# Tuning a minibinder against an RraB domain protein

The target is a Sphingobacteriaceae protein containing a regulator of ribonuclease activity B (RraB) domain. The site comprises a β-strand edge, the neighbouring helix and nearby loops.

Target sequence: MANNSNTFFTTDLYNSEIHLEINEDILDNIYADGIKSEEKLPIEFVFITDNEQKAILFKNSLLLQFPTYSKIAAEKSDDLWDIQGITHPIEMSLNEINNWNQIMWDFGYQYDCQLDGWQVGT

Starting 70-residue minibinder: EAWDAVVRVPVPGPPRPFLFYRRSPKLGVRYVVRVLEIEPGGATIRVQAYAELTPEEREEVIEEARRRLQ

The predicted pose of the binder on its target:
Amino acid sequence: MANNSNTFFTTDLYNSEIHLEINEDILDNIYADGIKSEEKLPIEFVFITDNEQKAILFKNSLLLQFPTYSKIAAEKSDDLWDIQGITHPIEMSLNEINNWNQIMWDFGYQYDCQLDGWQVGT
Amino acid sequence: EAWDAVVRVPVPGPPRPFLFYRRSPKLGVRYVVRVLEIEPGGATIRVQAYAELTPEEREEVIEEARRRLQ
């Protein structure tokens, strides 16, 4: 159980809002565009948090822990902070996407940063 | 109820194909955008939101999609 020191990406959100069950629908849309489940594609992702210090700390931690990721950047967006980047190619299978979502969800939780979205391009 | 719509989005340059899932605390909504067709000057997209959106919130989802198409 994660502790409750987070003020933005709280334990309640961490426990209830990952929503892995929606990934099957997302992947069905990806497959409808002609992508096969065994195909590996980079994922473009965005995390959010509520202040600059958390965003910069998380950016630096992504650079250290995920050295194969690229274009890691932290930027202010409206009243929040975005931390964005691009993964190495990841398999478009349900198991691998769920695993990647879980890894990112858990990593963001350590830094009070919430995974906000992700996308793949053709 | 939930919003599922096909929308033409004009873009001043060649559109970039994408599909994304987003969950936005700002909008309080989860949604998926899928590009259905790319043409000079724009794209046709499908937006599937998992909650009801006001017209203003729908405009924000479409504007975000426009930015990502570039």
């Amino acid at each position: 159980m994660a502790n409750n020191s987070n003020t933005f990406f709280t334990t309640d959100l961490y426990n209830s809002e990952i929503h892995l069950e929606i990934n099957e629908d997302i992947l069905d849309n990806i497959y409808a565009d002609g992508i096969k489940s065994e195909e590996k594609l980079p994922i473009e992702f965005v995390f959010i948090t509520d202040n600059e210090q958390k965003a910069i700390l998380f950016k630096n931690s992504l650079l250290l822990q995920f050295p194969t990721y690229s274009k890691i950047a932290a930027e202010k967006s409206d009243d929040l902070w975005d931390i964005q980047g691009i993964t190495h190619p990841i398999e478009m299978s349900l198991n691998e996407i769920n695993n990647w979502n879980q890894i990112m969800w858990d990593f963001g939780y350590q830094y009070d940063c919430q995974l906000d979205g992700w996308q793949v391009g053709t | 109820e939930a919003w599922d719509a096909v929308v033409r989005v004009p873009v001043p340059g060649p559109p970039r194909p994408f599909l994304f899932y987003r969950r936005s605390p700002k909008l309080g909504v989860r949604y998926v955008v899928r590009v259905l067709e790319i043409e000079p000057g724009g794209a046709t997209i499908r937006v599937q939101a998992y909650a009801e959106l006001t017209p203003e919130e729908r405009e924000e989802v479409i504007e975000e999609a426009r930015r990502r198409l570039q």

Nothing was measured experimentally; all structures and outcomes are computational predictions. Each trial modified the best design so far, beginning with a binder that could not be reliably placed on the target.

## Trial 1

With Arg16→Ala, Leu19→Lys and Phe20→Tyr, the binder was predicted to underperform the starting design. These substitutions lay in its second strand and the preceding loop. Neither design had a dependable binding mode, so contacts could not explain the result.

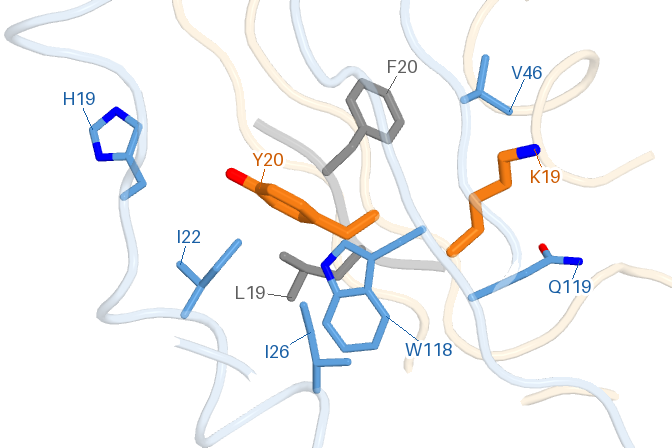
Leu19→Lys and Phe20→Tyr near target Trp118 and Gln119, with the old binder overlaid on the new pose (old side chains gray, new orange, target residues blue). Throughout, dashed lines are the polar contacts of just the one model drawn; only those that persist from model to model count as bonds in the text.

## Trial 2

With Pro25→Arg, predicted affinity rose sharply, and the substitution was kept. The binder now had a defined pose, in which this loop arginine formed salt bridges with target Asp82 and Asp116 and a hydrogen bond to Ser77. A positive charge probably anchored the loop to this acidic patch, though removing proline's backbone constraint may also have helped.

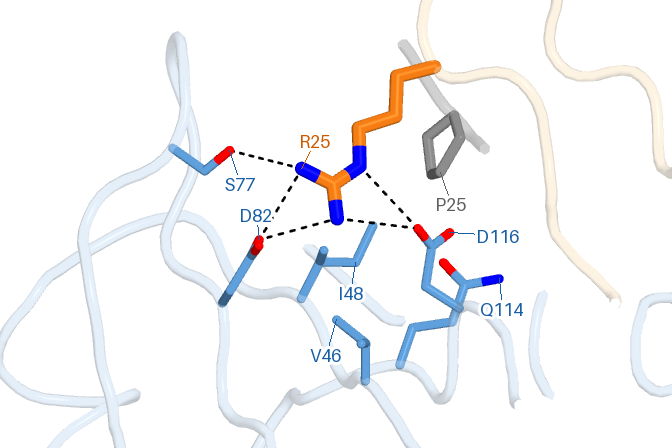
Pro25→Arg with target Ser77, Asp82 and Asp116.

## Trial 3

Consider Phe18→Asn, Tyr21→Ile and Arg25→Tyr, which together greatly worsened modelled binding. Binder position 18 lost most of its packing and its backbone hydrogen bond to target Val120, while Ile21 fell short of target Ile22. Tyr25 traded salt bridges for contact with target Phe8, Ile48 and Leu80. Two salt bridges elsewhere also disappeared, and the blame could not be apportioned.

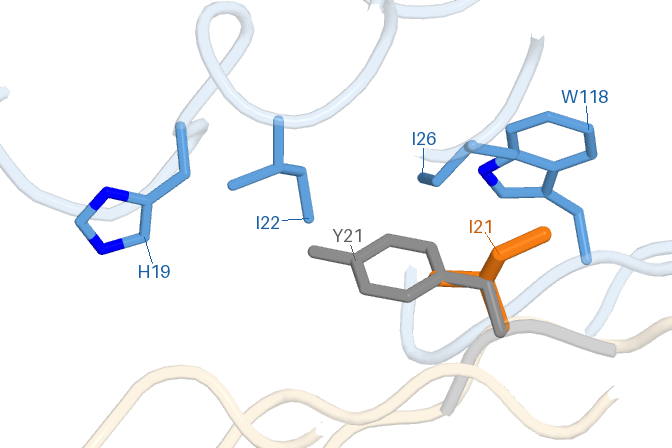
Tyr21→Ile with target Ile22, Ile26 and Trp118.

## Trial 4

Computed against the best design so far, Leu19→Val came out positive for binding and was carried forward. Valine gave up leucine's packing against target Val120 but kept the backbone hydrogen bond to it, along with contacts to target Asn29 and Ile30. Binder Pro17 gained hydrogen bonds to target Thr122. Being β-branched, valine favors strands, which may have steadied the pairing between the chains.

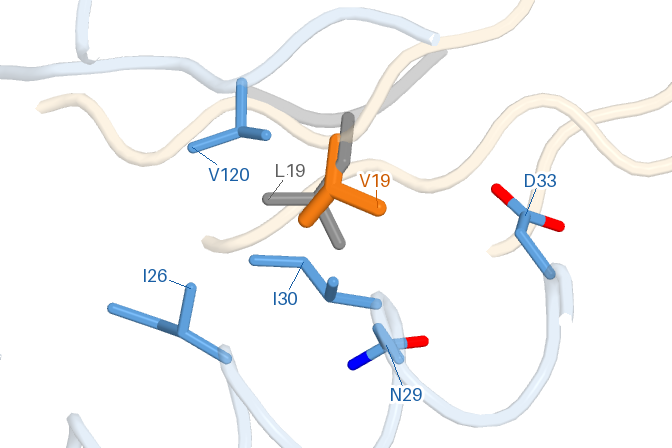
Leu19→Val with target Asn29, Ile30 and Val120.

## Trial 5

Following Phe18→Tyr, the complex was predicted to be about equally stable, so phenylalanine stayed. Both rings rested on target Gln119, and tyrosine added a hydrogen bond to target Glu44 and packing against Val120 and Gly121. Binder Pro17 lost one bond to target Thr122, perhaps offsetting those gains.

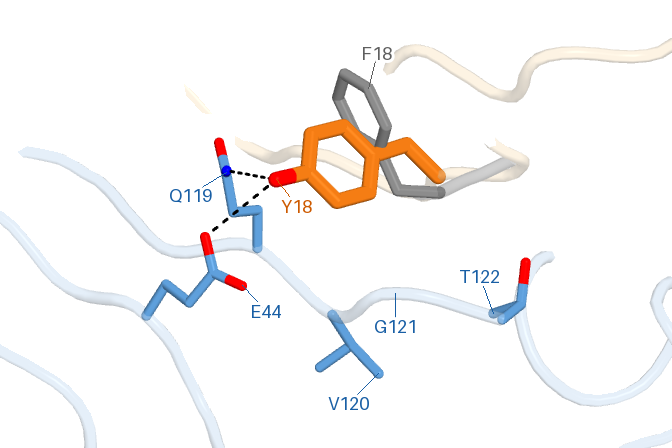
Phe18→Tyr with target Glu44, Gln119 and Val120.

## Trial 6

As for Arg34→Tyr, the binder was expected to hold the target far more loosely. From the third strand, arginine had made a salt bridge with target Asp33 and a hydrogen bond to the Ala32 backbone. Tyrosine instead touched target Ile26 and hydrogen-bonded to Asn29, apparently a poor exchange for a charge pair on this helix.

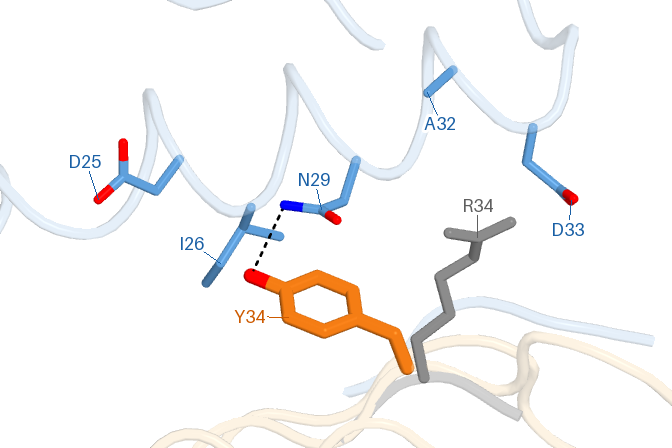
Arg34→Tyr with target Asn29, Ala32 and Asp33.

## Trial 7

When Phe20→Met was assessed, the modelled binder performed like the best design so far, and the substitution was set aside. Both side chains lay against target Gln119, suggesting that this contact did not require a ring.

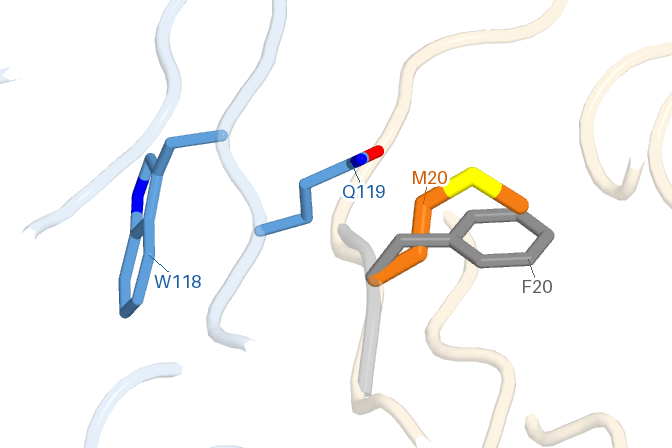
Phe20→Met with target Trp118 and Gln119.

## Trial 8

With Arg23→Met, predicted affinity decreased. This second-strand residue lost its salt bridge to target Asp116, although methionine packed against target Ile18, Trp105 and Leu115. Binder Arg25 also lost its links to target Ser77 and Asp82. The added hydrophobic contact seemingly could not repay the missing charge pairs.

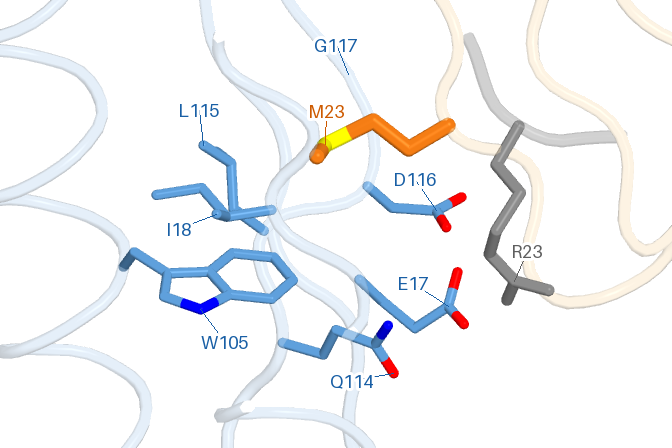
Arg23→Met with target Ile18, Trp105, Leu115 and Asp116.

## Trial 9

Take Phe20→Tyr, Tyr21→Ser and Arg25→Gln, which made computed binding much worse. Binder position 20 still touched target Gln119, but the small Ser21 lost target Ile22, and neutral Gln25 lost both salt bridges. Trial 3 had also altered positions 21 and 25, making them plausible causes, though neither was isolated.

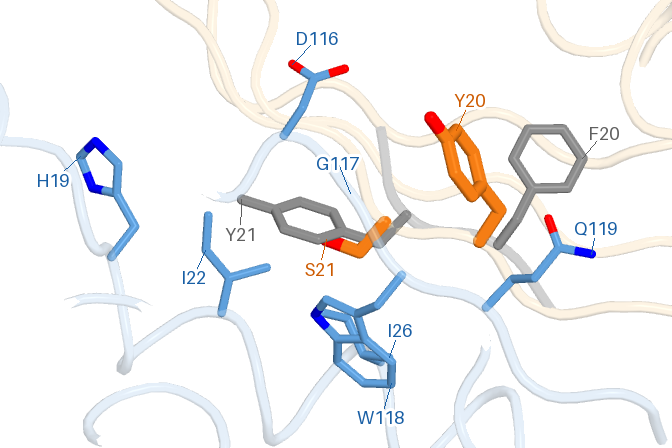
Tyr21→Ser and Phe20→Tyr with target Ile22, Trp118 and Gln119.

## Trial 10

Compared with the best design so far, Phe18→Gln, Phe20→Met and Glu64→Asp gave a computed gain in binding, and all three were kept. The binder's Gln18 backbone hydrogen-bonded to target Thr122, Met20 preserved the contact with target Gln119, and Asp64, in the binder's helix, made no lasting contact. Binder Arg25 gained a salt bridge to target Asp78 and lost the one to Asp116. Met20 alone had been neutral, and these contacts did not clearly explain the gain.

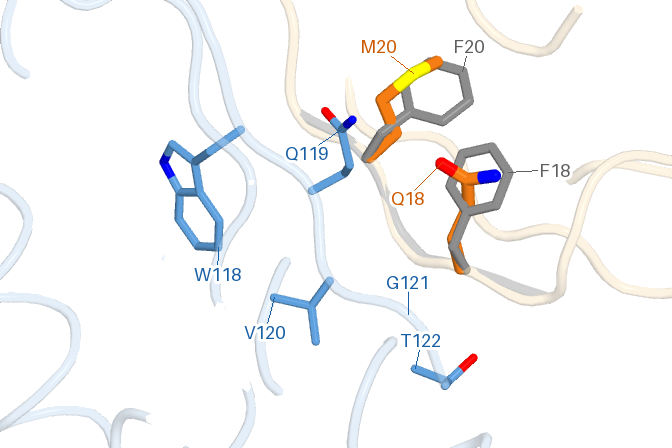
Phe18→Gln and Phe20→Met with target Gln119 and Thr122.

## Trial 11

After Val19→Gly, the modelled complex was far less stable. The backbone bond to target Val120 survived, but packing against target Asn29 and Ile30 vanished, as did neighbouring bonds to Thr122. Glycine probably both left a gap and loosened the strand.

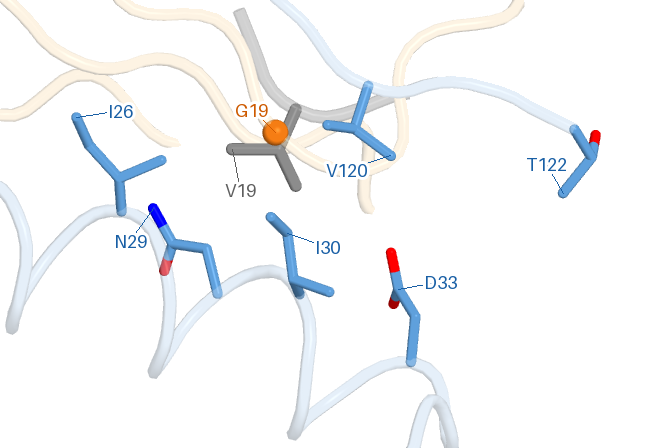
Val19→Gly with target Asn29, Ile30 and Val120.

## Trial 12

Regarding Arg30→Val, the binder was predicted to bind about as tightly as before, so arginine stayed. In the third strand, valine kept contact with target His19 but lost Ile22 and the salt bridge to Glu17. Binder Arg23 took over target Glu17 while binder Arg25 and Arg68 paired with target Asp116, which may have compensated.

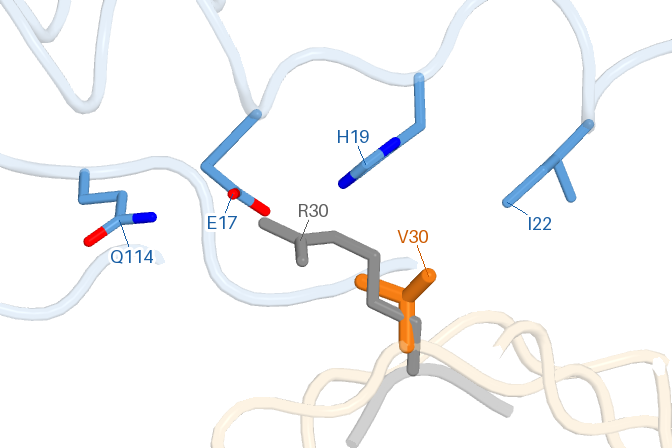
Arg30→Val with target Glu17, His19 and Ile22.

## Trial 13

Assessed with Arg34→Phe, the binder fell far below the best design so far in predicted binding. The ring still touched target Asn29 and Asp33, but offered neither the salt bridge nor the hydrogen bond to target Ala32. As with tyrosine, bulk seemed no replacement for arginine's polar contacts.

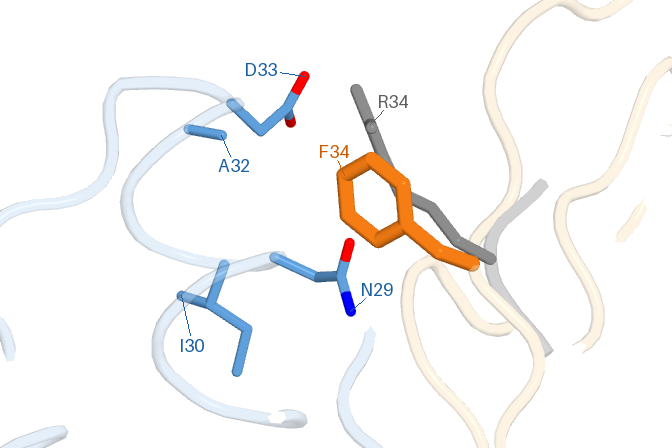
Arg34→Phe with target Asn29, Ala32 and Asp33.

## Trial 14

With Arg23→Leu, Arg34→Met and Arg46→Ile, expected affinity dropped steeply. These arginines had engaged target Asp116, Asp33 and Asn29, respectively. The variant could not be reliably placed, perhaps because it had shed three positive charges facing an acidic surface.

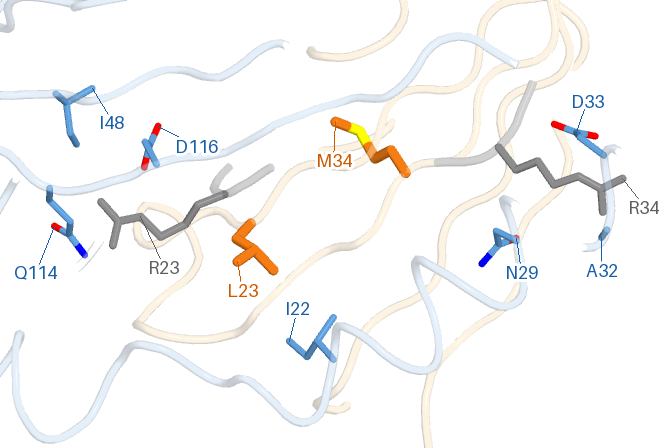
Arg23→Leu and Arg34→Met near target Asp116 and Asp33, with the variant overlaid on the earlier design's pose.

## Trial 15

Consider Glu1→Arg, Arg25→Ile and Tyr50→His, all in binder loops, which worsened predicted binding. Arg1 removed a like-charge approach to target Asp25, but Ile25 lost target Asp78 and Leu80. His50 kept tyrosine's hydrogen bond to target Asp25 without its packing against Ile22. Together, the losses presumably outweighed any relief from repulsion.

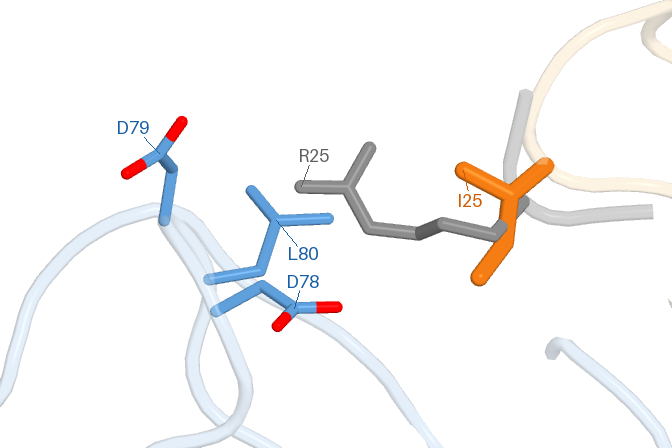
Arg25→Ile with target Asp78, Asp79 and Leu80.

## Trial 16

Computed against the best design so far, Tyr50→Glu was negative for binding. Tyrosine had covered target Ile22 and hydrogen-bonded to target Asp25. Glutamate did neither and placed a negative charge beside that aspartate, probably adding repulsion.

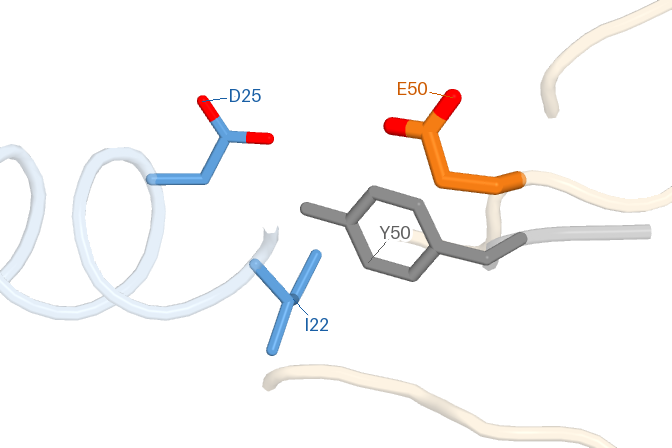
Tyr50→Glu with target Ile22 and Asp25.

## Trial 17

Following Arg23→Glu, Arg34→Met and Arg46→His, the predicted complex was much less stable. The salt bridges from binder positions 23 and 34 to target Asp116 and Asp33 were gone, and His46 only grazed target Asn29. Binder Arg22 picked up target Asp116, apparently too little to compensate.

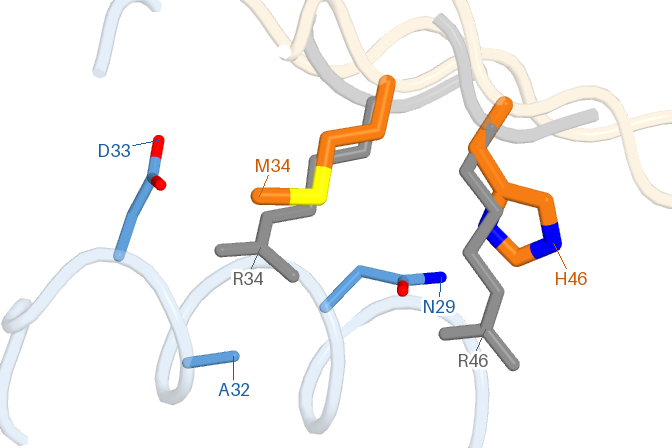
Arg34→Met and Arg46→His with target Asn29, Ala32 and Asp33.

## The best design and what the target wants

The best design came from trial 10 and carried Phe18→Gln, Leu19→Val, Phe20→Met, Pro25→Arg and Glu64→Asp. Its interface was confidently modelled, and its predicted binding far exceeded that of the start.

Final sequence: EAWDAVVRVPVPGPPRPQVMYRRSRKLGVRYVVRVLEIEPGGATIRVQAYAELTPEEREEVIEDARRRLQ

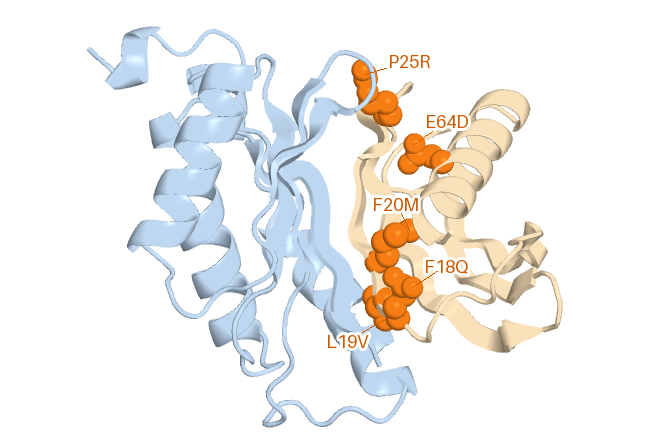
The final complex, with the target pale blue, the binder pale orange and side chains that differ from the start as orange spheres.

The predictions favor a binder strand that pairs with the target's backbone from Trp118 to Thr122. On the binder, position 19 wants a compact hydrophobic side chain, with valine ahead of leucine and far ahead of glycine. Tyrosines at 21 and 50 appear to suit the surface around target Ile22, although Tyr21 was only changed in combination. Binder positions 18, 20 and 30 were more tolerant.

Around that strand, the predictions favor arginines facing the target's acids: binder Arg25 near target Asp78 or Asp82, binder Arg34 at target Asp33, and binder Arg23 at target Asp116. They argue against trading those charges for hydrophobic packing, putting glycine at binder position 19, or placing an acid at binder position 50, beside target Asp25.